The target is a bacterial protein containing an Activator of Hsp90 ATPase homologue 1/2-like C-terminal domain: MTATSADAAMIADRAIYEVFIEAPIHTVWDTLVKTDEALPFFFGAVCDTVDGLKPGKPMRMITPNRKFASVVGEVLEFSPPHRYAHTLKFTQYEDAPCTVIYELAEIDGGTRFRLITENVPAGTKTEKSMVPGGKFITENLKALVETGKPRFSGRMVMMLGPVMALFTPAQCRLDHWPLVEPTLEMPTPEKETPHG

The starting binder is an antibody Fv: VH: QVQLVQSGAEVKKPGSSVKVSCKASGYIFIMGSINWVRQAPGQGLEWMGRISPLFDYADYNGKFKGRVTITADKSTSTAYMELSSLRSEDTAVYYCARGRLWDWYIDYWGQGTLVTVSS VL: DIVMTQTPLSLPVTPGEPASISCRSSKSLRISKGKYALYWYLQKPGQSPQLLIYQASNRASGVPDRFSGSGSGTDFTLKISRVEAEDVGVYYCAQSIGLPDTFGGGTKVEIK

Predicted structure:
Amino acid sequence: MTATSADAAMIADRAIYEVFIEAPIHTVWDTLVKTDEALPFFFGAVCDTVDGLKPGKPMRMITPNRKFASVVGEVLEFSPPHRYAHTLKFTQYEDAPCTVIYELAEIDGGTRFRLITENVPAGTKTEKSMVPGGKFITENLKALVETGKPRFSGRMVMMLGPVMALFTPAQCRLDHWPLVEPTLEMPTPEKETPHG
Amino acid sequence: QVQLVQSGAEVKKPGSSVKVSCKASGYIFIMGSINWVRQAPGQGLEWMGRISPLFDYADYNGKFKGRVTITADKSTSTAYMELSSLRSEDTAVYYCARGRLWDWYIDYWGQGTLVTVSS
Amino acid sequence: DIVMTQTPLSLPVTPGEPASISCRSSKSLRISKGKYALYWYLQKPGQSPQLLIYQASNRASGVPDRFSGSGSGTDFTLKISRVEAEDVGVYYCAQSIGLPDTFGGGTKVEIK
């Protein structure tokens, strides 16, 4: 169906989620960009790549058991220790992808951490997820770095993850979302037929 | 055996506020949301807002923004809806209802709480 | 807000006869291929609403086979293959694709 041109014309306002983290910038950076281990501040997901986080290369956020992907994207910028940007598409929705940007700056006594969202399609389930998602990530990253433990919400997500995985839609299965070269369009989760 | 049990009916004067409680049982409280939906006499259903106890985060219908506050107490598995600056048109049955995390749809409803606002 | 339009507003039926209720939305309710953020509720007289159909076509637990849902995009239908006396009440469709969640105006099903 063409037309979601009315939907495609609507973009939510840009949003910024900011926290101050009482830690050196490289400590915050190294925690943010870890691959191959579960990230409490990212809903217990693992950041999965082919060959590291590099501009122009794919990334996905997957369950630790490697059965599902929740987010797929392309790395847009990767400038340690200050800036990381990627596209974000939730695999459970047919919403247009948006952009997520992490900005870090050294401030006296620690690190200013910003999570910035752009190009979020308005009136979508993606938009409904991004606000609580942005707050969750920033608050749990701060807690994890400063104390060694995420906030209560992050601890519960890590504990309940296996149960929550039982409710993950089949369209999120990892084999539907391979890590492919992103210089082409991101893969569609199911091949769309005309009218269909 | 999901159950949502709400506080009893209330009669209020215009300009006051009301706080309705909703105690949940039969499931893991933080794995769902609590929605509030009202129904004026002889009218349809109107969604007011939702809280996710896991994220400690609430969304509101903009029609009610500034007058409605939705909260949850995880230790008692109880959600609350407070509506302030009551008007006669706020006379309605107020339902709490459980929402699913992944698809955000309502599957179980409380018994409803009649709030009457009379001048 | 996404507008949900139900027809008919009133639907008198004879027991044993089929019934059909239409719901149209002002915006596509598509979540993904084959999945729609469209739900059907029944409010029996004097009761709270109860979920009948989720994601356009899936019956909720305990809902009899005589209820079925269909449709896609912006147009959806609830069918009762053989109406029973216990099916009387007001039927509502609802969407959850966008904020706020919204309901249709309701269809009152009653016995002739």
């Amino acid at each position: 169906m063409t037309a979601t041109s009315a939907d495609a014309a609507m973009i939510a306002d840009r949003a910024i989620y900011e926290v101050f983290i009482e830690a050196p910038i490289h400590t915050v950076w190294d925690t943010l960009v870890k691959t191959d281990e579960a990230l409490p501040f990212f809903f217990g997901a693992v950041c999965d790549t082919v060959d590291g986080l590099k501009p122009g290369k794919p990334m996905r956020m997957i369950t630790p058991n490697r059965k599902f992907a929740s987010v797929v994207g392309e790395v847009l910028e990767f400038s340690p220790p200050h800036r990381y940007a990627h596209t974000l598409k939730f695999t459970q929705y047919e919403d247009a992808p948006c952009t997520v940007i992490y900005e870090l700056a050294e401030i006296d006594g620690g690190t200013r951490f910003r999570l910035i969202t752009e190009n979020v399609p308005a009136g979508t389930k993606t938009e409904k997820s991004m606000v609580p998602g942005g707050k969750f990530i920033t608050e749990n990253l701060k807690a994890l770095v400063e104390t060694g433990k995420p906030r209560f919400s992050g601890r519960m997500v890590m504990m309940l993850g296996p149960v929550m995985a039982l409710f993950t839609p089949a369209q999120c299965r990892l084999d539907h979302w391979p890590l492919v070269e992103p210089t082409l369009e991101m893969p569609t989760p199911e091949k769309e037929t005309p009218h269909g | 055996q999901v159950q949502l049990v709400q506080s009893g009916a209330e009669v209020k004067k215009p300009g006051s506020s009301v706080k309705v409680s909703c105690k949940a049982s039969g499931y893991i409280f933080i794995m769902g949301s609590i929605n509030w939906v009202r129904q004026a006499p002889g009218q349809g259903l109107e969604w007011m807002g939702r809280i996710s106890p896991l994220f400690d985060y609430a969304d509101y219908n903009g029609k009610f923004k500034g007058r409605v506050t939705i909260t949850a107490d995880k230790s008692t598995s109880t959600a609350y809806m407070e509506l302030s600056s009551l008007r006669s048109e706020d006379t309605a049955v107020y339902y709490c209802a459980r929402g699913r995390l992944w698809d955000w749809y309502i599957d179980y409803w409380g018994q409803g709480t009649l709030v009457t606002v009379s001048s | 807000d996404i507008v949900m339009t139900q027809t008919p507003l009133s639907l008198p039926v004879t027991p044993g006869e089929p019934a059909s209720i239409s719901c149209r939305s002002s915006k596509s309710l598509r979540i993904s291929k084959g999945k729609y953020a469209l739900y059907w509720y029944l409010q029996k007289p004097g009761q709270s609403p109860q979920l009948l159909i989720y994601q356009a076509s899936n019956r909720a637990s305990g809902v009899p086979d005589r209820f079925s849902g269909s449709g896609s995009g912006t147009d959806f239908t609830l069918k009762i293959s053989r109406v029973e006396a216990e099916d009387v009440g007001v039927y509502y469709c609802a969407q959850s694709i966008g904020l706020p969640d919204t309901f249709g105006g309701g269809t009152k099903v009653e016995i002739k």

The site is mostly helical, including the stretches from Lys125 to Phe136 and Phe152 to Gln171, with loops around Phe43, Glu94 and Gly123. Binder residues are marked HC (heavy chain) or LC (light chain) and numbered sequentially along each chain; unmarked residues are the target's. All structures and outcomes here come from computation, not experiment. The starting design has no reliably modelled position on the target, and each round changes the best design so far.

Should I prioritize HC F55W when choosing which binders to make? No, predicted binding falls. This enlarges an aromatic side chain in CDR-H2, but neither version docks convincingly, so contacts cannot explain the drop.

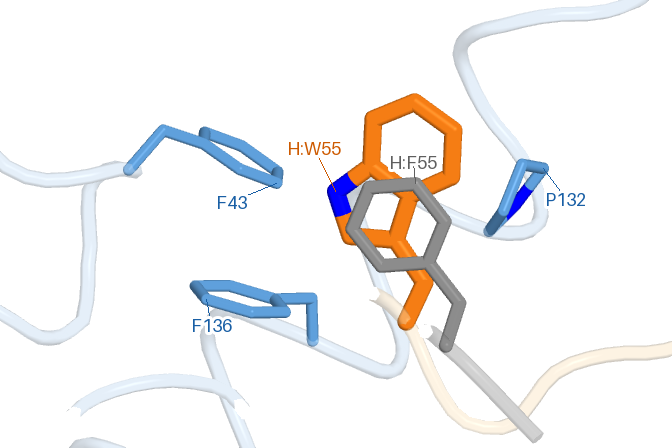
HC F55W near Phe43, Pro132 and Phe136, with the old side chain gray, the new one orange and target residues blue. These views use one predicted model apiece and draw its polar contacts as dashes; the text counts only contacts that most of the models share.

Suppose LC L99R were present. Would this become a poorer binder? No, a far better one is predicted, and the change is kept. The antibody now settles into a defined position, with LC Arg99 of CDR-L3 against Lys128. Both are positively charged, so that contact alone hardly explains the gain.

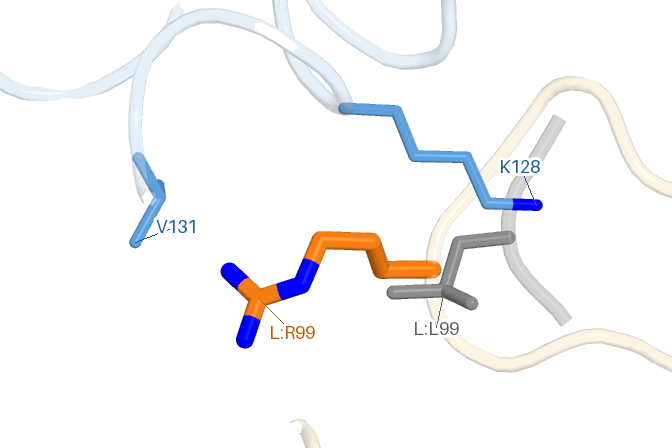
LC L99R with Lys128 and Val131.

Does HC L54E hurt binding? Yes, severely, by prediction. HC Leu54 in CDR-H2 rests on Val157, whereas the glutamate version has no dependable placement. A charge is probably a poor substitute at this hydrophobic contact.

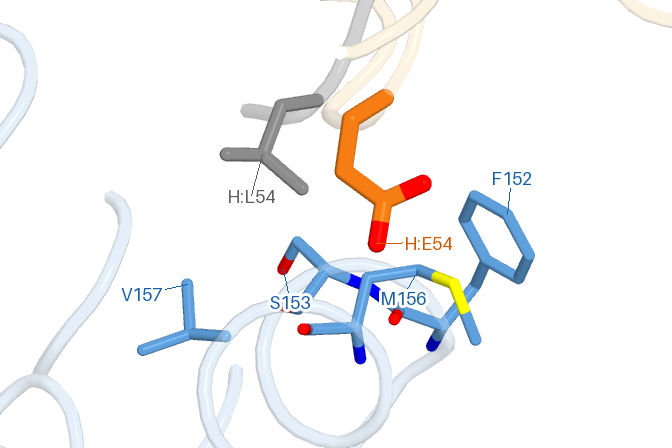
HC L54E laid onto the earlier design's pose, near Phe152, Ser153, Met156 and Val157.

Is LC R30Y worth prioritizing? No, expected binding falls sharply. LC Arg30 in CDR-L1 forms a salt bridge with Glu94. Neutral tyrosine cannot replace that charge pairing, which may be why the modelled complex becomes uncertain.

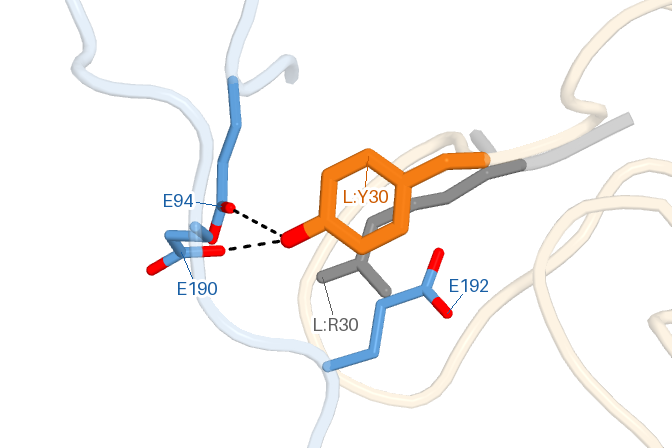
LC R30Y with Glu94, Glu190 and Glu192.

Suppose HC L54E + LC I97L were present. Would the binder be poorer? Yes, much poorer in the model. HC Leu54 lies against Val157 and LC Ile97 of CDR-L3 against Thr124 and Lys125, but the variant finds no clear position. HC L54E does this alone, so the effect of reshaping LC Ile97 is unknown.

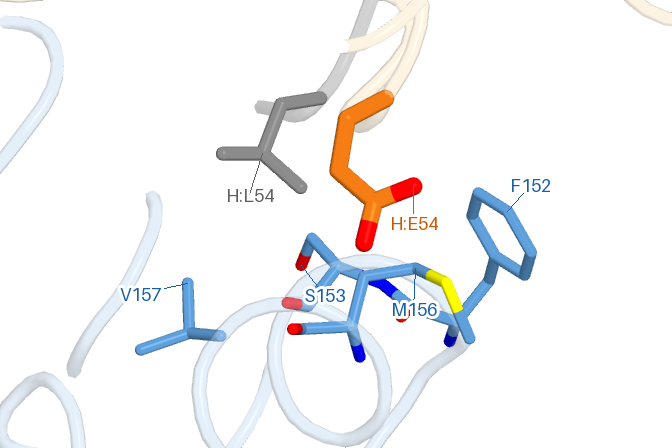
HC L54E laid onto the earlier design's pose, beside Phe152, Ser153, Met156 and Val157.

Does HC L54E + LC S96D hurt binding? No, predicted binding is essentially unchanged, and the pair is not kept. The antibody shifts, and HC Glu54 trades the Val157 contact for a salt bridge with Arg151 and a hydrogen bond to Ser153. In CDR-L3, LC Asp96 forms a salt bridge with Lys125 where serine offered hydrogen bonds.

Elsewhere, HC Phe55 moves from Phe43 to Lys135, and HC Trp102 reaches Phe43. HC Ile30 leaves Met156, HC Tyr57 leaves Pro132, and HC Lys74 comes near the like-charged Arg151. Gains and losses seem to cancel.

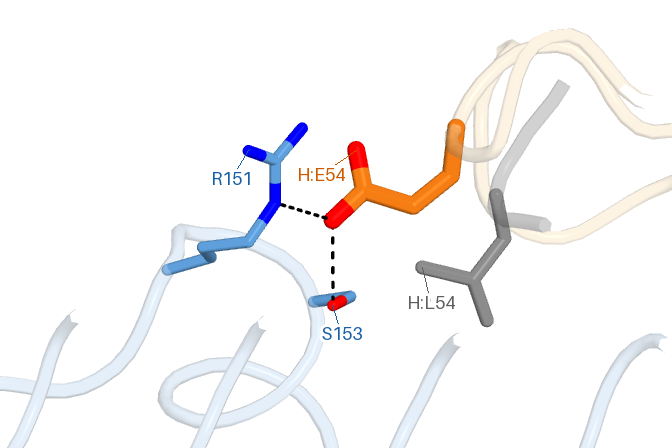
HC L54E with Arg151 and Ser153, the old binder laid onto the new pose.

Should LC R30Y + LC I97L be a priority? No, computed binding drops steeply. The salt bridge to Glu94 and the packing on Thr124 and Lys125 give way to an unresolved complex. LC R30Y alone is enough for that, so the leucine cannot be judged, beyond offering no rescue.

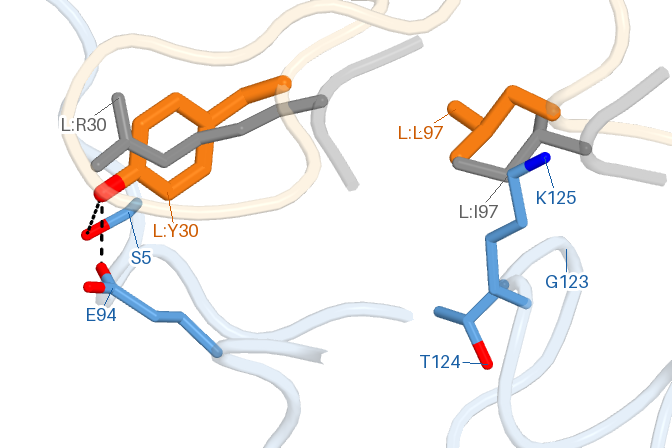
LC R30Y + LC I97L with Ser5, Glu94, Gly123, Thr124 and Lys125.

Suppose LC S96D were present alone. Would the binder be poorer? No, it is predicted to be better, and the change joins LC L99R. Aspartate preserves the backbone hydrogen bonds to Lys125 and Lys128 and turns serine's other hydrogen bond with Lys125 into a salt bridge. That charge match likely supplies the gain, which HC L54E apparently offset when the two were paired.

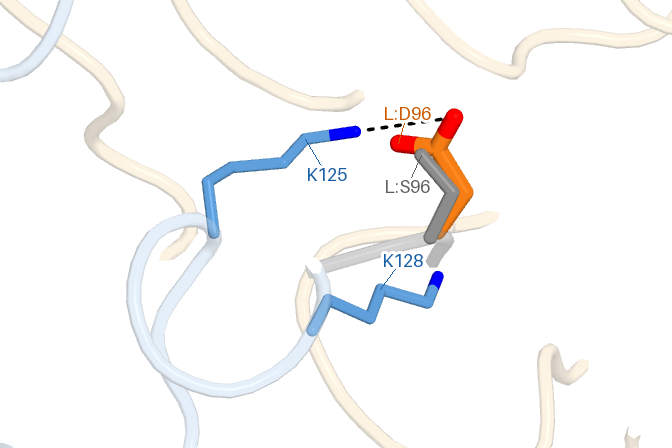
LC S96D with Lys125 and Lys128.

Does LC R30Y hurt binding now that LC Asp96 is in place? Yes, the predicted loss is large. This time the complex is defined, with the tyrosine lying against Glu94 and Glu192. The salt bridge is gone, however, as is the backbone hydrogen bond between LC Asp96 and Lys125. Aromatic packing seems a poor exchange for a positive charge beside these acids.

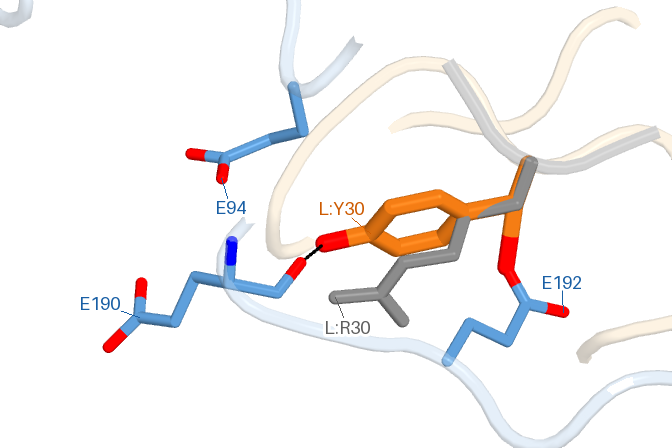
LC R30Y beside Glu94, Glu190 and Glu192.

Should I prioritize HC L54E + LC R30Y? No, modelled binding falls a long way. The pair removes both the leucine that touches Ser153 and Val157 and the arginine that pairs with Glu94, and no credible docking remains. Each change has been costly alone, so both may contribute.

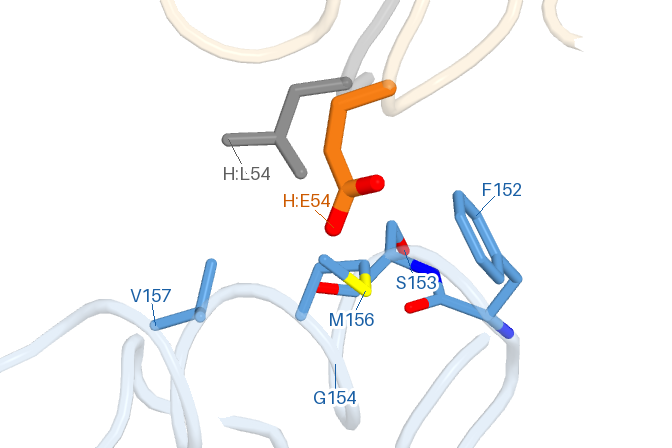
HC L54E laid onto the earlier design's pose, near Phe152, Ser153, Gly154, Met156 and Val157.

Suppose HC R50N + LC S28G were present. Would this be a poorer binder? No, the prediction is a better one, and both changes are carried forward. HC Arg50 in CDR-H2 sits close to the like-charged Lys128, while asparagine makes no lasting target contact. Neither does serine or glycine at LC position 28 in CDR-L1.

HC Leu54 also gains Met156, and HC Asp103 loses a backbone hydrogen bond to Lys125. Relief of charge repulsion is a plausible reason for the improvement, but neither change is tested alone.

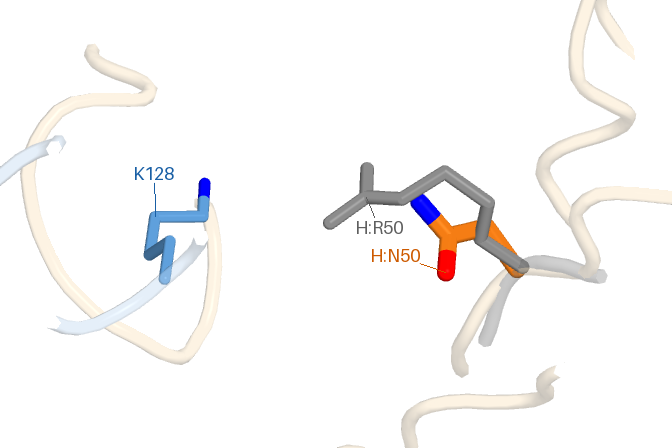
HC R50N with Lys128.

Does LC D96W hurt binding? Yes, the model predicts a heavy loss. LC Asp96 holds Lys125 and Lys128, whereas the tryptophan variant cannot be placed with confidence. The large, neutral ring gives up the salt bridge and may also crowd the lysines.

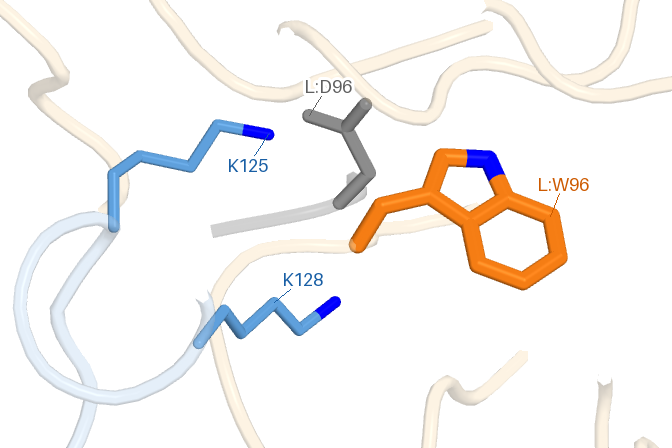
LC D96W with Lys125 and Lys128.

Does LC D96A deserve priority? No, predicted binding falls greatly. Alanine keeps the backbone hydrogen bonds to both lysines but loses the salt bridge with Lys125. HC Asp103 regains its backbone bond to Lys125, while HC Met31 loses Leu160. Since small and large neutral replacements both fare badly, and aspartate improves on serine, the negative charge appears to be what matters.

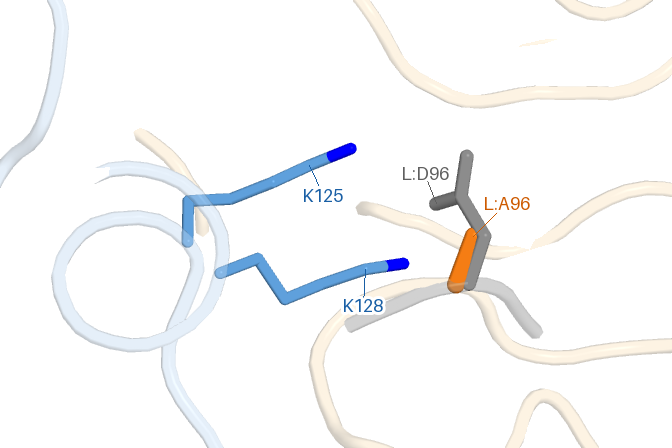
LC D96A with Lys125 and Lys128.

Suppose LC G98L were present. Would the binder be poorer? Yes, poorer by prediction. LC Gly98 in CDR-L3 only grazes Lys128, while leucine presses against Gly123 and Thr124. LC Lys27 loses its hydrogen bond to the Gly123 backbone, and HC Lys74 loses Phe152. HC Leu54 moves from Met156 to Ser153 and Val157, and HC Phe55 gains Pro132. The added bulk may disturb more than it contributes.

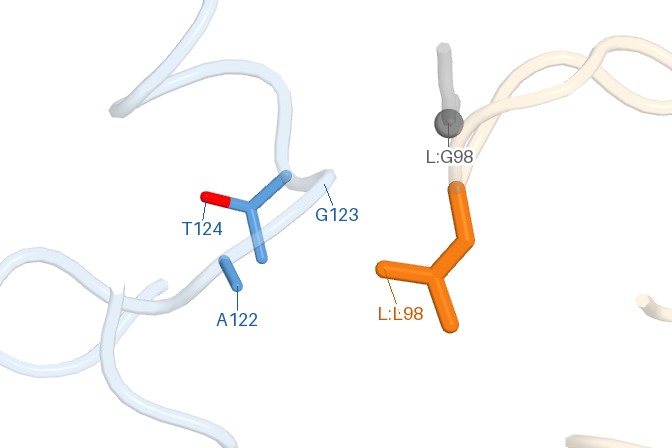
LC G98L with Ala122, Gly123 and Thr124.

Does HC Y57G hurt binding? Yes, it is expected to hurt a great deal. HC Tyr57 in CDR-H2 covers Val131 and Pro132, but glycine merely brushes Lys135. New contacts from HC Leu54 to Ser153 and HC Phe55 to Pro132 apparently cannot make up for the missing ring.

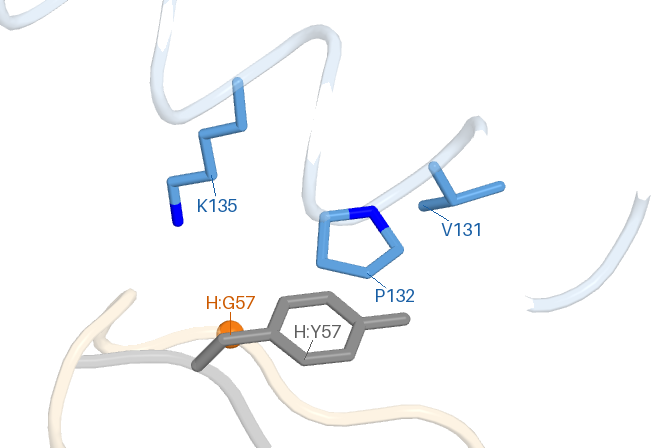
HC Y57G with Val131, Pro132 and Lys135.

Should I prioritize HC Y57K? No, computed binding is far weaker. Lysine still reaches Pro132 but not Val131. The Ser153 and Pro132 contacts seen with glycine reappear, and the backbone bond to Lys125 passes from LC Asp96 to HC Asp103. HC Leu54 loses Met156, and LC Lys27 stops packing on Gly123. Together, the two replacements suggest that this nonpolar patch suits a broad ring.

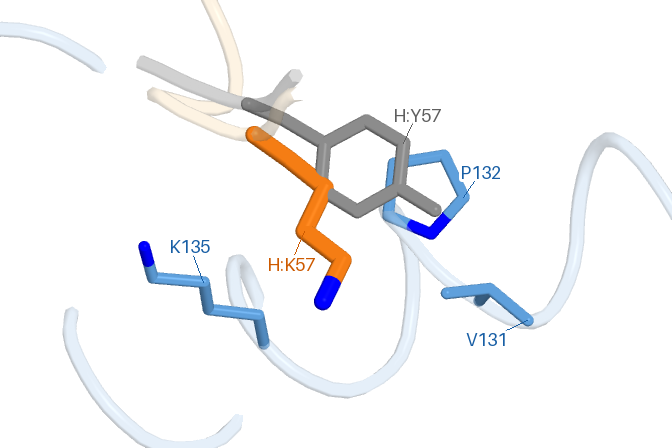
HC Y57K with Val131, Pro132 and Lys135.

The best design overall carries HC R50N + LC S28G + LC S96D + LC L99R, and is predicted to bind far better than the start, through a confidently modelled interface: VH: QVQLVQSGAEVKKPGSSVKVSCKASGYIFIMGSINWVRQAPGQGLEWMGNISPLFDYADYNGKFKGRVTITADKSTSTAYMELSSLRSEDTAVYYCARGRLWDWYIDYWGQGTLVTVSS VL: DIVMTQTPLSLPVTPGEPASISCRSSKGLRISKGKYALYWYLQKPGQSPQLLIYQASNRASGVPDRFSGSGSGTDFTLKISRVEAEDVGVYYCAQDIGRPDTFGGGTKVEIK

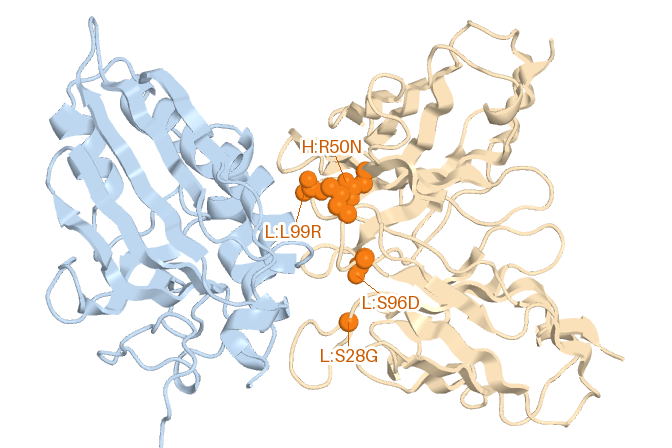
The final complex, with the target pale blue, the binder pale orange and side chains that differ from the start as orange spheres.

What does this target want from a binder? The predictions favor matched charges on the light chain: LC Asp96 for Lys125 and LC Arg30 for Glu94. LC Asp101 also pairs with Lys128, and LC Ile31 and LC Lys33 hydrogen-bond to Glu94 through their backbones, though these positions are untested. LC Arg99 is strongly favored over leucine, yet has no steady contact in the final model to explain why.

On the heavy chain, the predictions favor hydrophobic and aromatic side chains, especially HC Tyr57 over Val131 and Pro132 and HC Leu54 near Met156. HC Phe55 lies on Phe43 and Phe136, while the untested HC Ile30, HC Met31 and HC Trp102 cover Phe152, Met156, Leu160 and Met164.

The predictions argue against neutralizing LC Arg30 or LC Asp96, removing the ring of HC Tyr57, placing glutamate at HC position 54 and enlarging LC Gly98. More tentatively, they disfavor tryptophan at HC position 55 and a positive charge at HC position 50, next to Lys128.